Student: Which surface of the target, a kinesin light chain from Rotaria magnacalcarata, does this nanobody cover?

Target: MGDKENALLCYQKVSAIKETLMSPNHPSSLPIYTNIASIHLSTEQKSDAVKYFEKSLQIQETLPSPDYLLTHVLRIKTAQIYESFKNYGAALQHAERCVSEARSALGSDHQTVKATQDYIESIRRVAT

Starting nanobody: EVQLVESGGGLVQAGGSLRLSCVASGIDISLNFMAWYRQPPGNERDWVATIWRGTTHYADSVKGRFTVSRDNAKNTLYLQMNSLEPEDTATYYCWDLENNIWGQGTLVTVSS

Computed backbone of the complex, before any changes:
């Protein structure tokens, strides 16, 4: 608890400095926003977690050669948070984009693609 | 205490090889999203390589020369760096997304 709060404060200070000196979409902010989101998720602050996961995803979308595995993990974590809010529309939006990107990067038969398809189907069954 | 500790950096001539290690303690990294980043002198940290559930991905600048791997029995992440170039000179950090921690870094200097 205290260690997570101290880490969060440190990352928030670093992110504020980077936003002042650079744009909020600078690639160096990506792992900082991701760590902020992960701390929020681990302390049950899911609304804040999804906010920062989405900031990380925005940076990934601006990069010419992003880490596609990171994008995949960020989208799944975001979808799972929206699912926990029963916002199945937003959850599906993220999960469907996730499977589309995974198929392009890894091929349709890759286990990651199949696992994401299974996740989408599980959301659709509950959403009906 | 939860930490990641990088080692294996040093001075190497262009064309040479190094293997970096990132030893985790206080956490189990075997299933975690793990990545290597590097910070060249006077620059920001840049992504190098990622491993997640046996799948790996590399920045274009290191593809074919660097290999990331994980030894779960030793709770250790590795970066094998071959055909090193002077632009590979940087402090190398490992990152655990799930535990939101970085190592302290290990310096690699590639001389021409």
């Amino acid at each position: 608890m205290g260690d997570k709060e101290n880490a969060l404060l440190c990352y928030q200070k670093v992110s504020a400095i980077k936003e002042t000196l650079m744009s909020p979409n600078h690639p160096s902010s990506l792992p900082i926003y991701t760590n902020i989101a992960s701390i929020h998720l681990s302390t049950e602050q899911k609304s804040d977690a999804v906010k920062y996961f989405e900031k990380s995803l925005q940076i990934q979308e601006t990069l010419p050669s992003p880490d596609y595995l990171l994008t995949h993990v960020l989208r799944i974590k975001t979808a799972q948070i929206y699912e926990s809010f029963k916002n199945y529309g937003a959850a599906l939006q993220h999960a469907e984009r996730c499977v589309s990107e995974a198929r392009s990067a890894l091929g349709s038969d890759h286990q990651t693609v199949k696992a994401t398809q299974d996740y989408i189907e599980s959301i659709r069954r509950v959403a009906t | 205490e939860v930490q990641l500790v990088e080692s294996g950096g040093g001075l190497v001539q262009a064309g040479g090889s190094l293997r970096l290690s990132c030893v985790a303690s206080g956490i189990d990294i075997s299933l975690n999203f793990m990545a290597w980043y590097r910070q060249p002198p006077g620059n920001e940290r840049d992504w190098v390589a990622t491993i997640w559930r046996g799948t790996t991905h590399y920045a274009d600048s290191v593809k074919g020369r660097f290999t990331v791997s994980r030894d779960n029995a030793k709770n250790t992440l590795y970066l094998q760096m071959n055909s090193l170039e002077p632009e590979d000179t940087a402090t190398y950090y490992c990152w655990d997304l799930e535990n939101n921690i970085w190592g302290q870094g290990t310096l690699v200097t590639v001389s021409s």

Tutor: A mostly helical face and its adjoining loops. Numbering is sequential along each chain, not an antibody scheme. The binder's CDR1 and CDR2 cover the target's Asp67 and the greasy Leu69, Leu70 and Val73, while CDR3 lies along the target helix bearing Pro31, Thr34, Asn35 and Ser38. All structures and binding effects here are a model's predictions, not measurements.

Student: The starting nanobody is our working design. Do Trp95→Tyr and Asn100→Leu, both in CDR3, make it a weaker or stronger partner?

Tutor: Much weaker, the predictions say. Trp95 normally rests against the target's Pro31, Thr34 and Leu70 and hydrogen-bonds to its Asn35, which the binder's Asn100 also touches. The variant has no reliable placement, so either swap could be responsible.

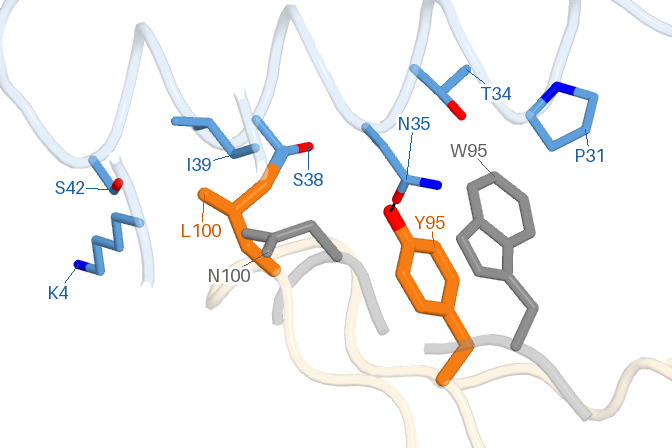
Trp95→Tyr and Asn100→Leu near the target's Pro31, Asn35 and Ile39, with old side chains gray, new ones orange and target residues blue. Each close-up shows one of several predicted models, with close polar atoms joined by dashes; some don't hold up in repeat predictions, and the text doesn't count them.

Student: Describe how a variant with Thr50→Tyr in CDR2 and Leu97→Ile in CDR3 binds.

Tutor: It is predicted to bind far more weakly than the working design. Thr50 hydrogen-bonds to the target's Asp67, and Leu97 lies against the target's Thr34 and Lys77. A bulky ring or a branch near the backbone might disturb those fits, but no dependable complex emerges to show it.

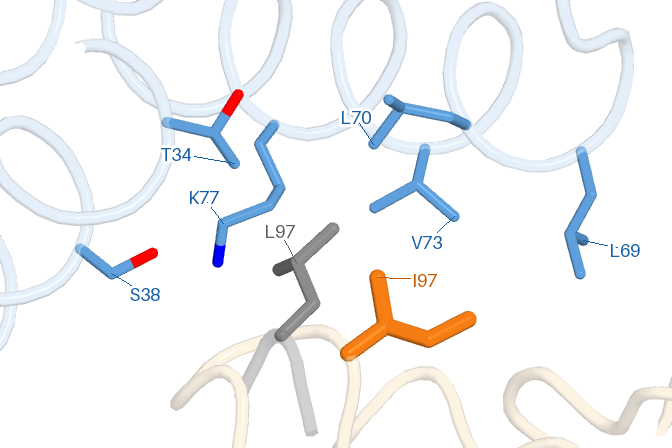
Leu97→Ile near the target's Thr34, Ser38 and Lys77.

Student: True or false: Trp52→Val in CDR2, with Trp95→Tyr, weakens binding.

Tutor: True, and greatly, in the model. Trp52 covers the target's His72 and Val73, and valine offers much less surface. Both tryptophans shrink at once, and the variant's position becomes uncertain.

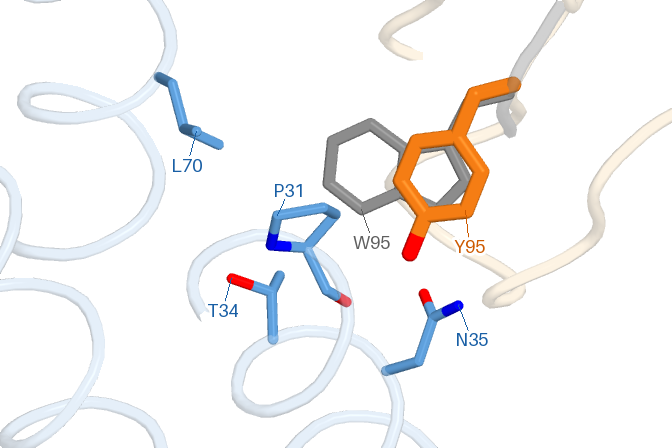
Trp95→Tyr, overlaid on the earlier pose, near the target's Pro31, Thr34, Asn35 and Leu70.

Student: Is Trp95→Tyr with Leu97→Ser weaker or stronger?

Tutor: Far weaker, by prediction, again without a trustworthy fit. Serine lacks the greasy bulk that leucine sets against the target's Thr34. Every Tyr95 variant so far fares badly, suggesting that tryptophan's broad ring matters, though that swap never comes alone.

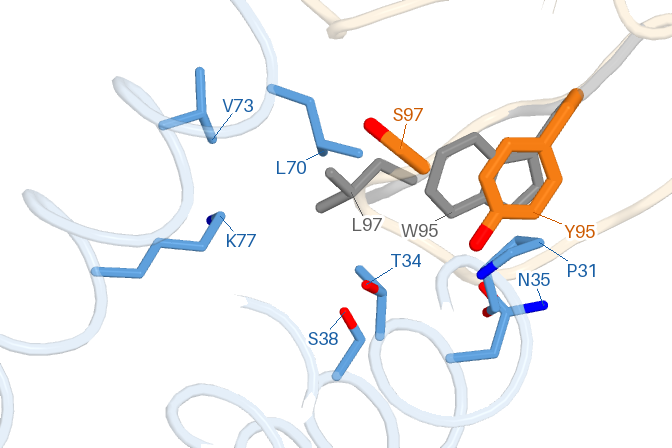
Leu97→Ser and Trp95→Tyr, overlaid on the earlier pose, near the target's Pro31, Thr34 and Lys77.

Student: How does Leu97→Ile with Asn100→Arg compare?

Tutor: Its expected binding is much weaker. Asn100 sits against the target's Asn35, Ser38 and Ile39, where a long, charged arginine may not fit. Isoleucine also reshapes the binder's position 97, and the model cannot place this variant convincingly.

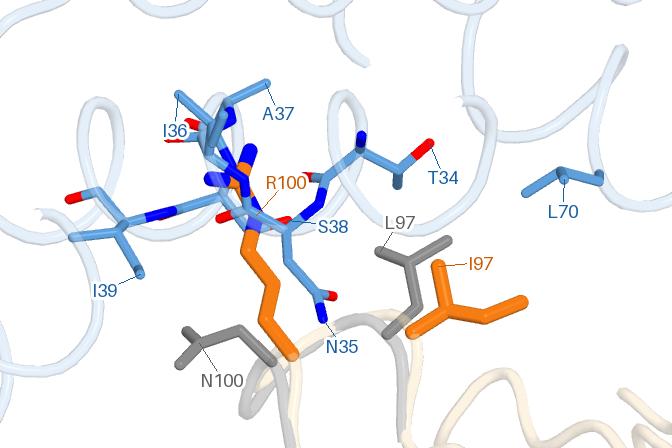
Asn100→Arg and Leu97→Ile, overlaid on the earlier pose, near the target's Thr34, Asn35, Ser38 and Ile39.

Student: True or false: Asn32→Asp in CDR1, with Asn100→Ala, makes a weaker binder.

Tutor: False, it is predicted to become stronger. Ala100 keeps the backbone hydrogen bond to the target's Tyr11 and still touches Asn35 and Ile39, though no longer Ser38. The binder's Glu98 gains a salt bridge to the target's Lys77, while the binder's Asp60 loses its bond to the target's Ser65. Perhaps the small alanine lets CDR3 settle better. Position 32 makes no lasting contact either way, but could act indirectly. Both swaps enter the working design.

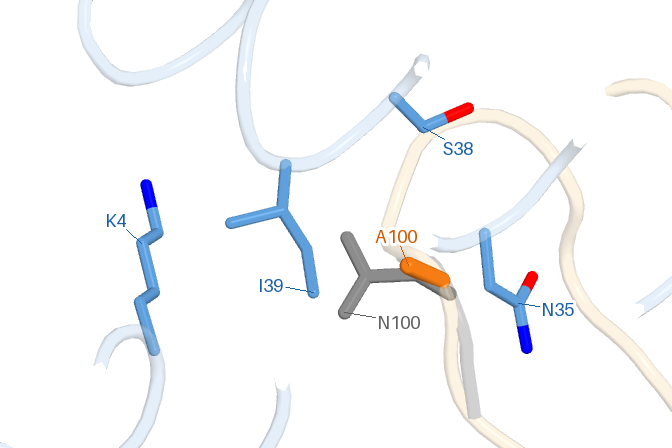
Asn100→Ala near the target's Asn35, Ser38 and Ile39.

Student: Does His57→Lys in CDR2, with Leu97→Ser, give a weaker or stronger partner?

Tutor: Much weaker, it appears from the model. His57 hydrogen-bonds to the target's Asp67 and leans on Tyr68 and Leu69. Lysine only grazes Asp67 and Leu69, despite a charge that might seem to suit aspartate. Ser97 keeps the backbone bond to the target's Ser38 but loses leucine's contact with Thr34 and Lys77.

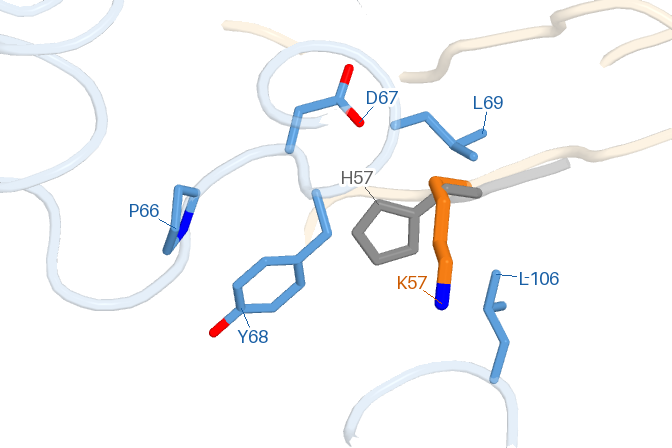
His57→Lys near the target's Asp67, Tyr68 and Leu69.

Student: Describe the variant with His57→Leu and Ala100→Thr.

Tutor: It is modelled as binding far more weakly than the working design. Leu57 touches the same target residues as histidine, but its hydrocarbon side chain cannot hydrogen-bond to Asp67. Thr100 keeps alanine's contacts, yet the binder's Leu97 loses its bond to the target's Ser38, and the Glu98 salt bridge disappears. Both loops seem to suffer.

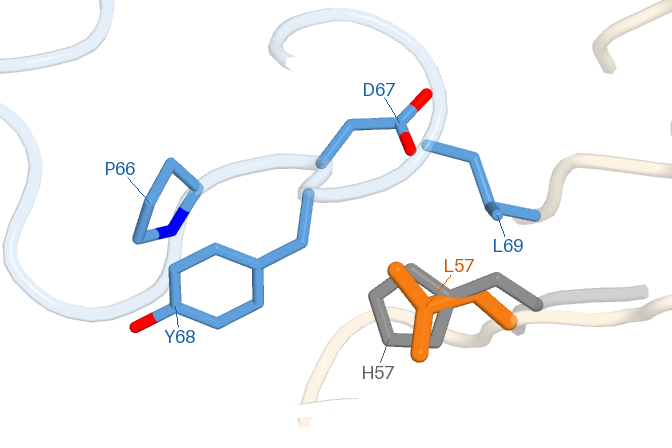
His57→Leu near the target's Asp67, Tyr68 and Leu69.

Student: True or false: Phe33→Leu in CDR1, with Thr50→His, weakens binding.

Tutor: True, as computed. Leu33 still meets the target's Leu69, Leu70 and Val73. His50 keeps a bond to the target's Asp67 but trades Leu69 for Leu70, and the binder's framework Trp47 loses its own bond to Asp67. A poorer fit is plausible, though these modest shifts leave the cause unclear.

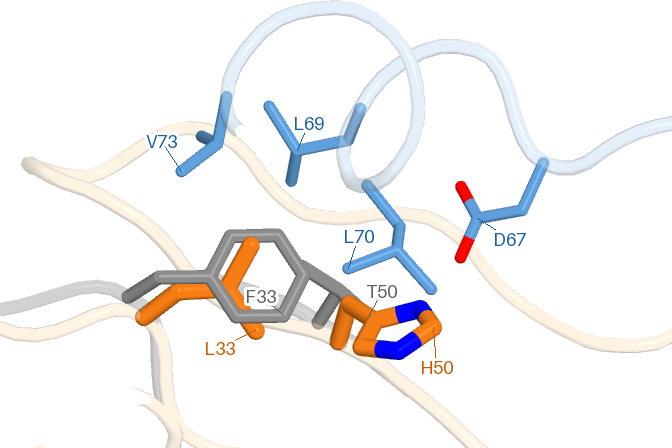
Phe33→Leu and Thr50→His near the target's Asp67, Leu69, Leu70 and Val73.

Student: Is Phe33→His with Ala100→Pro weaker or stronger?

Tutor: Far weaker, the model suggests. His33 gains a hydrogen bond to the backbone of the target's Leu70 but leaves Val73, and Pro100 exchanges the target's Ile39 for Ser38. The binder's His57 also loses its bond to the target's Asp67. New hydrogen bonds elsewhere apparently do not compensate.

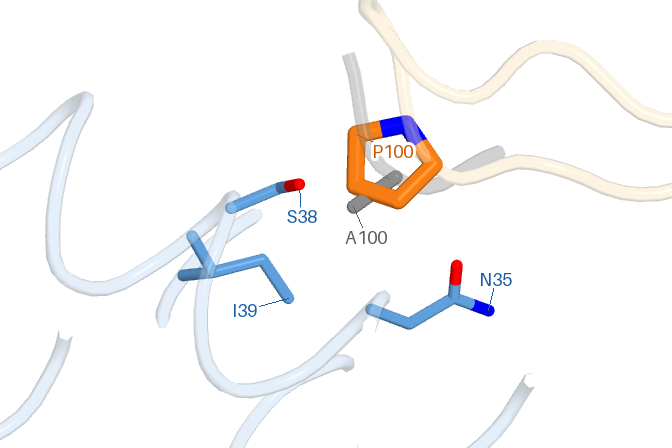
Ala100→Pro near the target's Asn35, Ser38 and Ile39.

Student: How does Trp95→Leu with Glu98→His, both in CDR3, compare?

Tutor: Predicted binding is much weaker, with no credible docked arrangement. Leucine cannot supply tryptophan's hydrogen bond to the target's Asn35, and histidine lacks the negative charge that pairs with the target's Lys77. Either loss could matter.

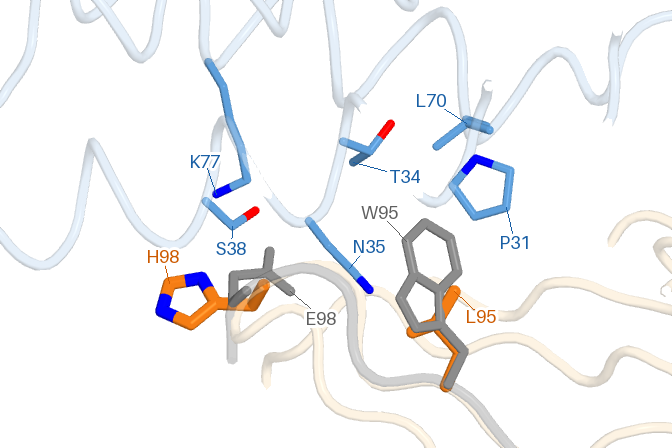
Trp95→Leu and Glu98→His, overlaid on the earlier pose, near the target's Pro31, Asn35 and Lys77.

Student: True or false: Thr56→Tyr in CDR2, with Glu98→Gln, makes a weaker binder.

Tutor: True, according to the prediction. Binder position 56 only brushes the target with either side chain. Gln98 is about glutamate's size but neutral, and it loses steady contact with the target's Lys77. That points toward the charge being useful, although the tyrosine may contribute to the drop.

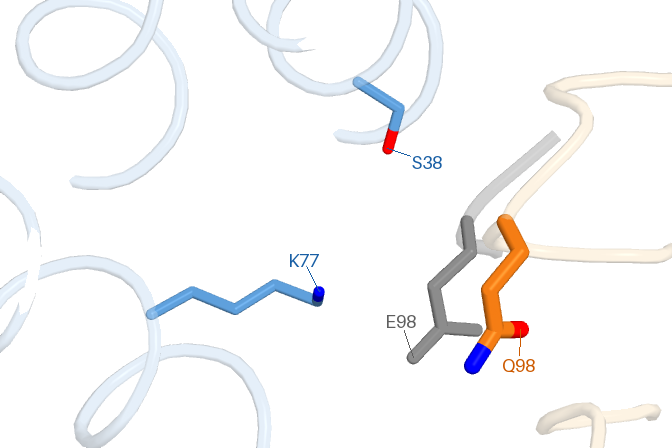
Glu98→Gln near the target's Ser38 and Lys77.

Student: Does His57→Phe with Ala100→Val give a weaker or stronger partner?

Tutor: Weaker, it is predicted. Phe57 keeps a ring against the target's Tyr68 and Leu69 but loses Asp67. Val100 lacks the backbone bond to the target's Tyr11. As in the Thr100 variant, CDR3 also loses its links to the target's Ser38 and Lys77, so branched side chains at 100 may nudge the loop.

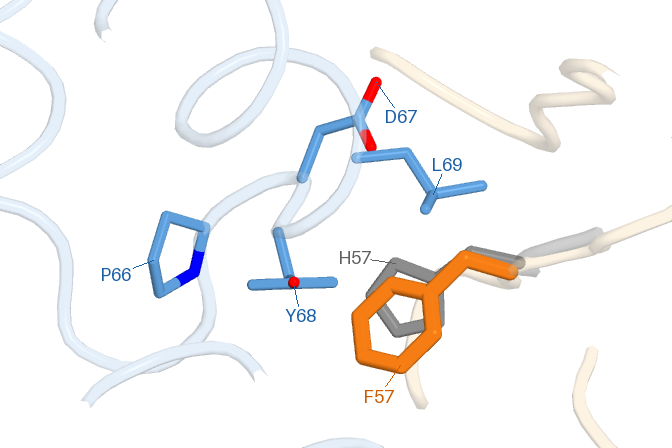
His57→Phe near the target's Asp67, Tyr68 and Leu69.

Student: Describe the variant with Phe33→Ile and Leu97→His.

Tutor: It is expected to bind far more weakly than the working design. Phe33 normally covers the target's Leu69, Leu70 and Val73, and Leu97 its Thr34. One swap removes a flat ring and the other makes a greasy position polar, but the complex is too uncertain to show which matters.

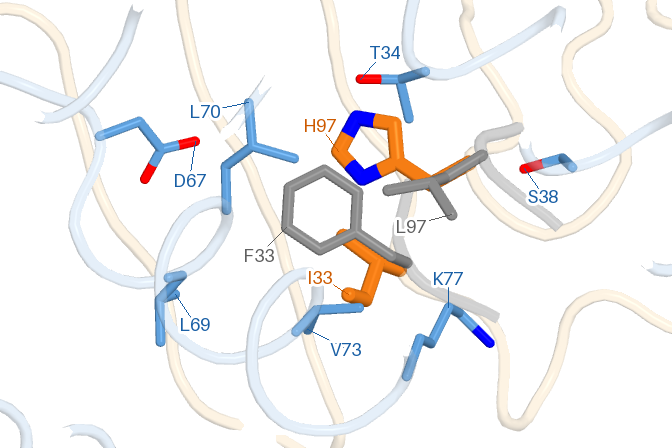
Phe33→Ile and Leu97→His, overlaid on the earlier pose, near the target's Thr34, Leu69, Val73 and Lys77.

Student: True or false: Phe33→Tyr with His57→Asn weakens binding.

Tutor: False, predicted binding strengthens. Tyr33 keeps phenylalanine's greasy contacts and adds a hydrogen bond to the target's Asp67, presumably through its hydroxyl. Asn57 preserves its position's bond to Asp67 and still touches Tyr68 and Leu69. The binder's Leu97 now reaches the target's Val73, although Trp47 loses its bond to Asp67 and Trp95 leaves Leu70. The credit belongs to the pair, and both join the working design.

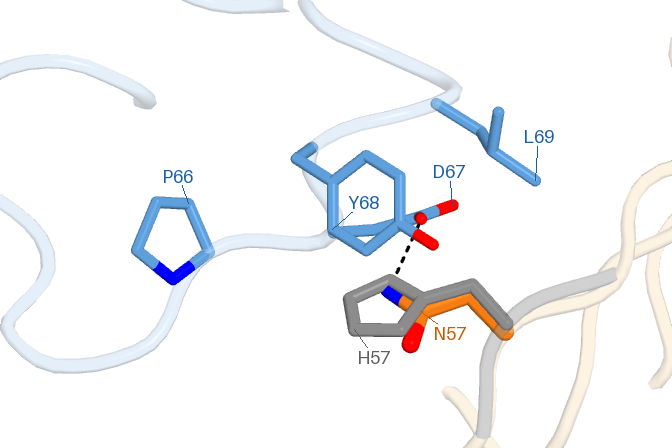
His57→Asn near the target's Asp67, Tyr68 and Leu69.

Student: Is Thr55→Ser in CDR2, with Ala100→Asn, weaker or stronger?

Tutor: Weaker, the model indicates. Ser55 touches the target's Leu69, as threonine does. The restored Asn100 regains the target's Ser38 but here lacks the backbone bond to Tyr11, and the binder's Leu97 slips off the target's Val73. This fits a preference for alanine at 100, without isolating it.

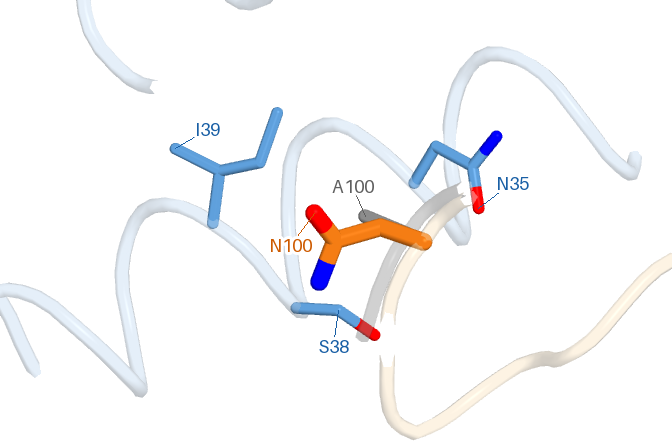
Ala100→Asn near the target's Asn35, Ser38 and Ile39.

Student: How does Thr55→Asn with Asn57→Ser compare?

Tutor: It is predicted to bind about as well as the working design. Ser57 keeps the bond to the target's Asp67 and the contact with Tyr68 and Leu69. Asn55 adds hydrogen bonds to the target's His110 and Thr112 without evident net gain, perhaps because such bonds merely replace ones to water. Neither swap is kept.

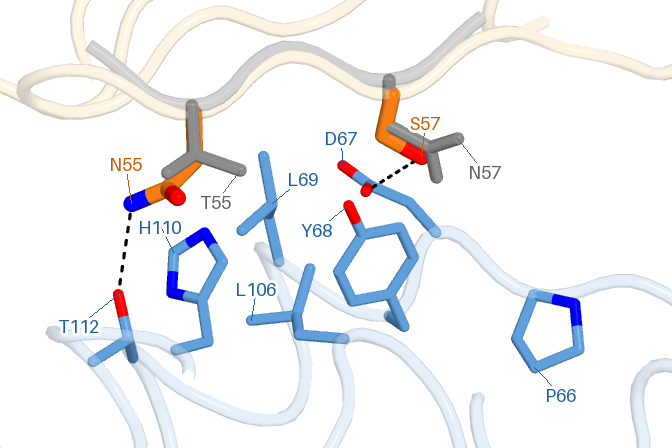
Thr55→Asn and Asn57→Ser near the target's Asp67, Leu69, His110 and Thr112.

Student: Which design is best overall?

Tutor: The one carrying Asn32→Asp, Phe33→Tyr, His57→Asn and Asn100→Ala. Its predicted binding is far better than the starting nanobody's, and its interface is modelled with confidence.

Final nanobody: EVQLVESGGGLVQAGGSLRLSCVASGIDISLDYMAWYRQPPGNERDWVATIWRGTTNYADSVKGRFTVSRDNAKNTLYLQMNSLEPEDTATYYCWDLENAIWGQGTLVTVSS

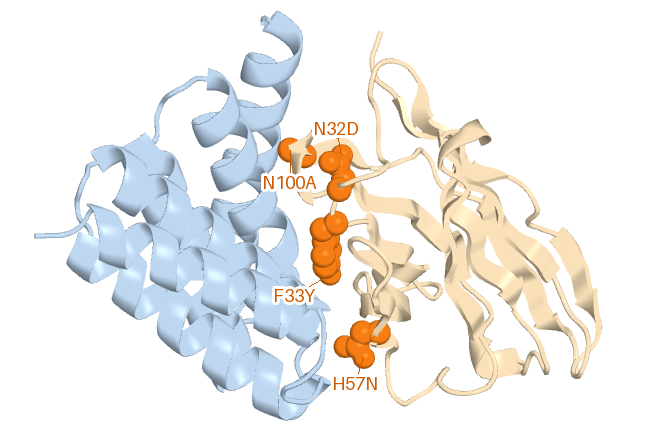
The whole final complex, with the target pale blue, the binder pale orange and side chains that differ from the start as orange spheres.

Student: What does this target want from a binder?

Tutor: Around the target's Asp67, the predictions favor neutral hydrogen-bond donors: the binder's Tyr33, Thr50 and Asn57, with serine apparently tolerated at 57. The greasy patch alongside seems to suit aromatic cover, from the binder's Tyr33 and Trp52.

In CDR3, they favor the broad Trp95 over the target's Pro31 and Asn35, the greasy Leu97 against its Thr34 and Val73, the acidic Glu98 facing its Lys77, and the small Ala100 beside its Ile39. The binder's framework Glu44 also pairs with the target's Lys18, though no variant tests that.

They lean against shrinking Trp95, replacing Leu97, removing the charge at 98, enlarging 50 or 100, and putting lysine or a purely greasy side chain at 57. Since every variant carries two swaps, each preference for a single position remains an inference.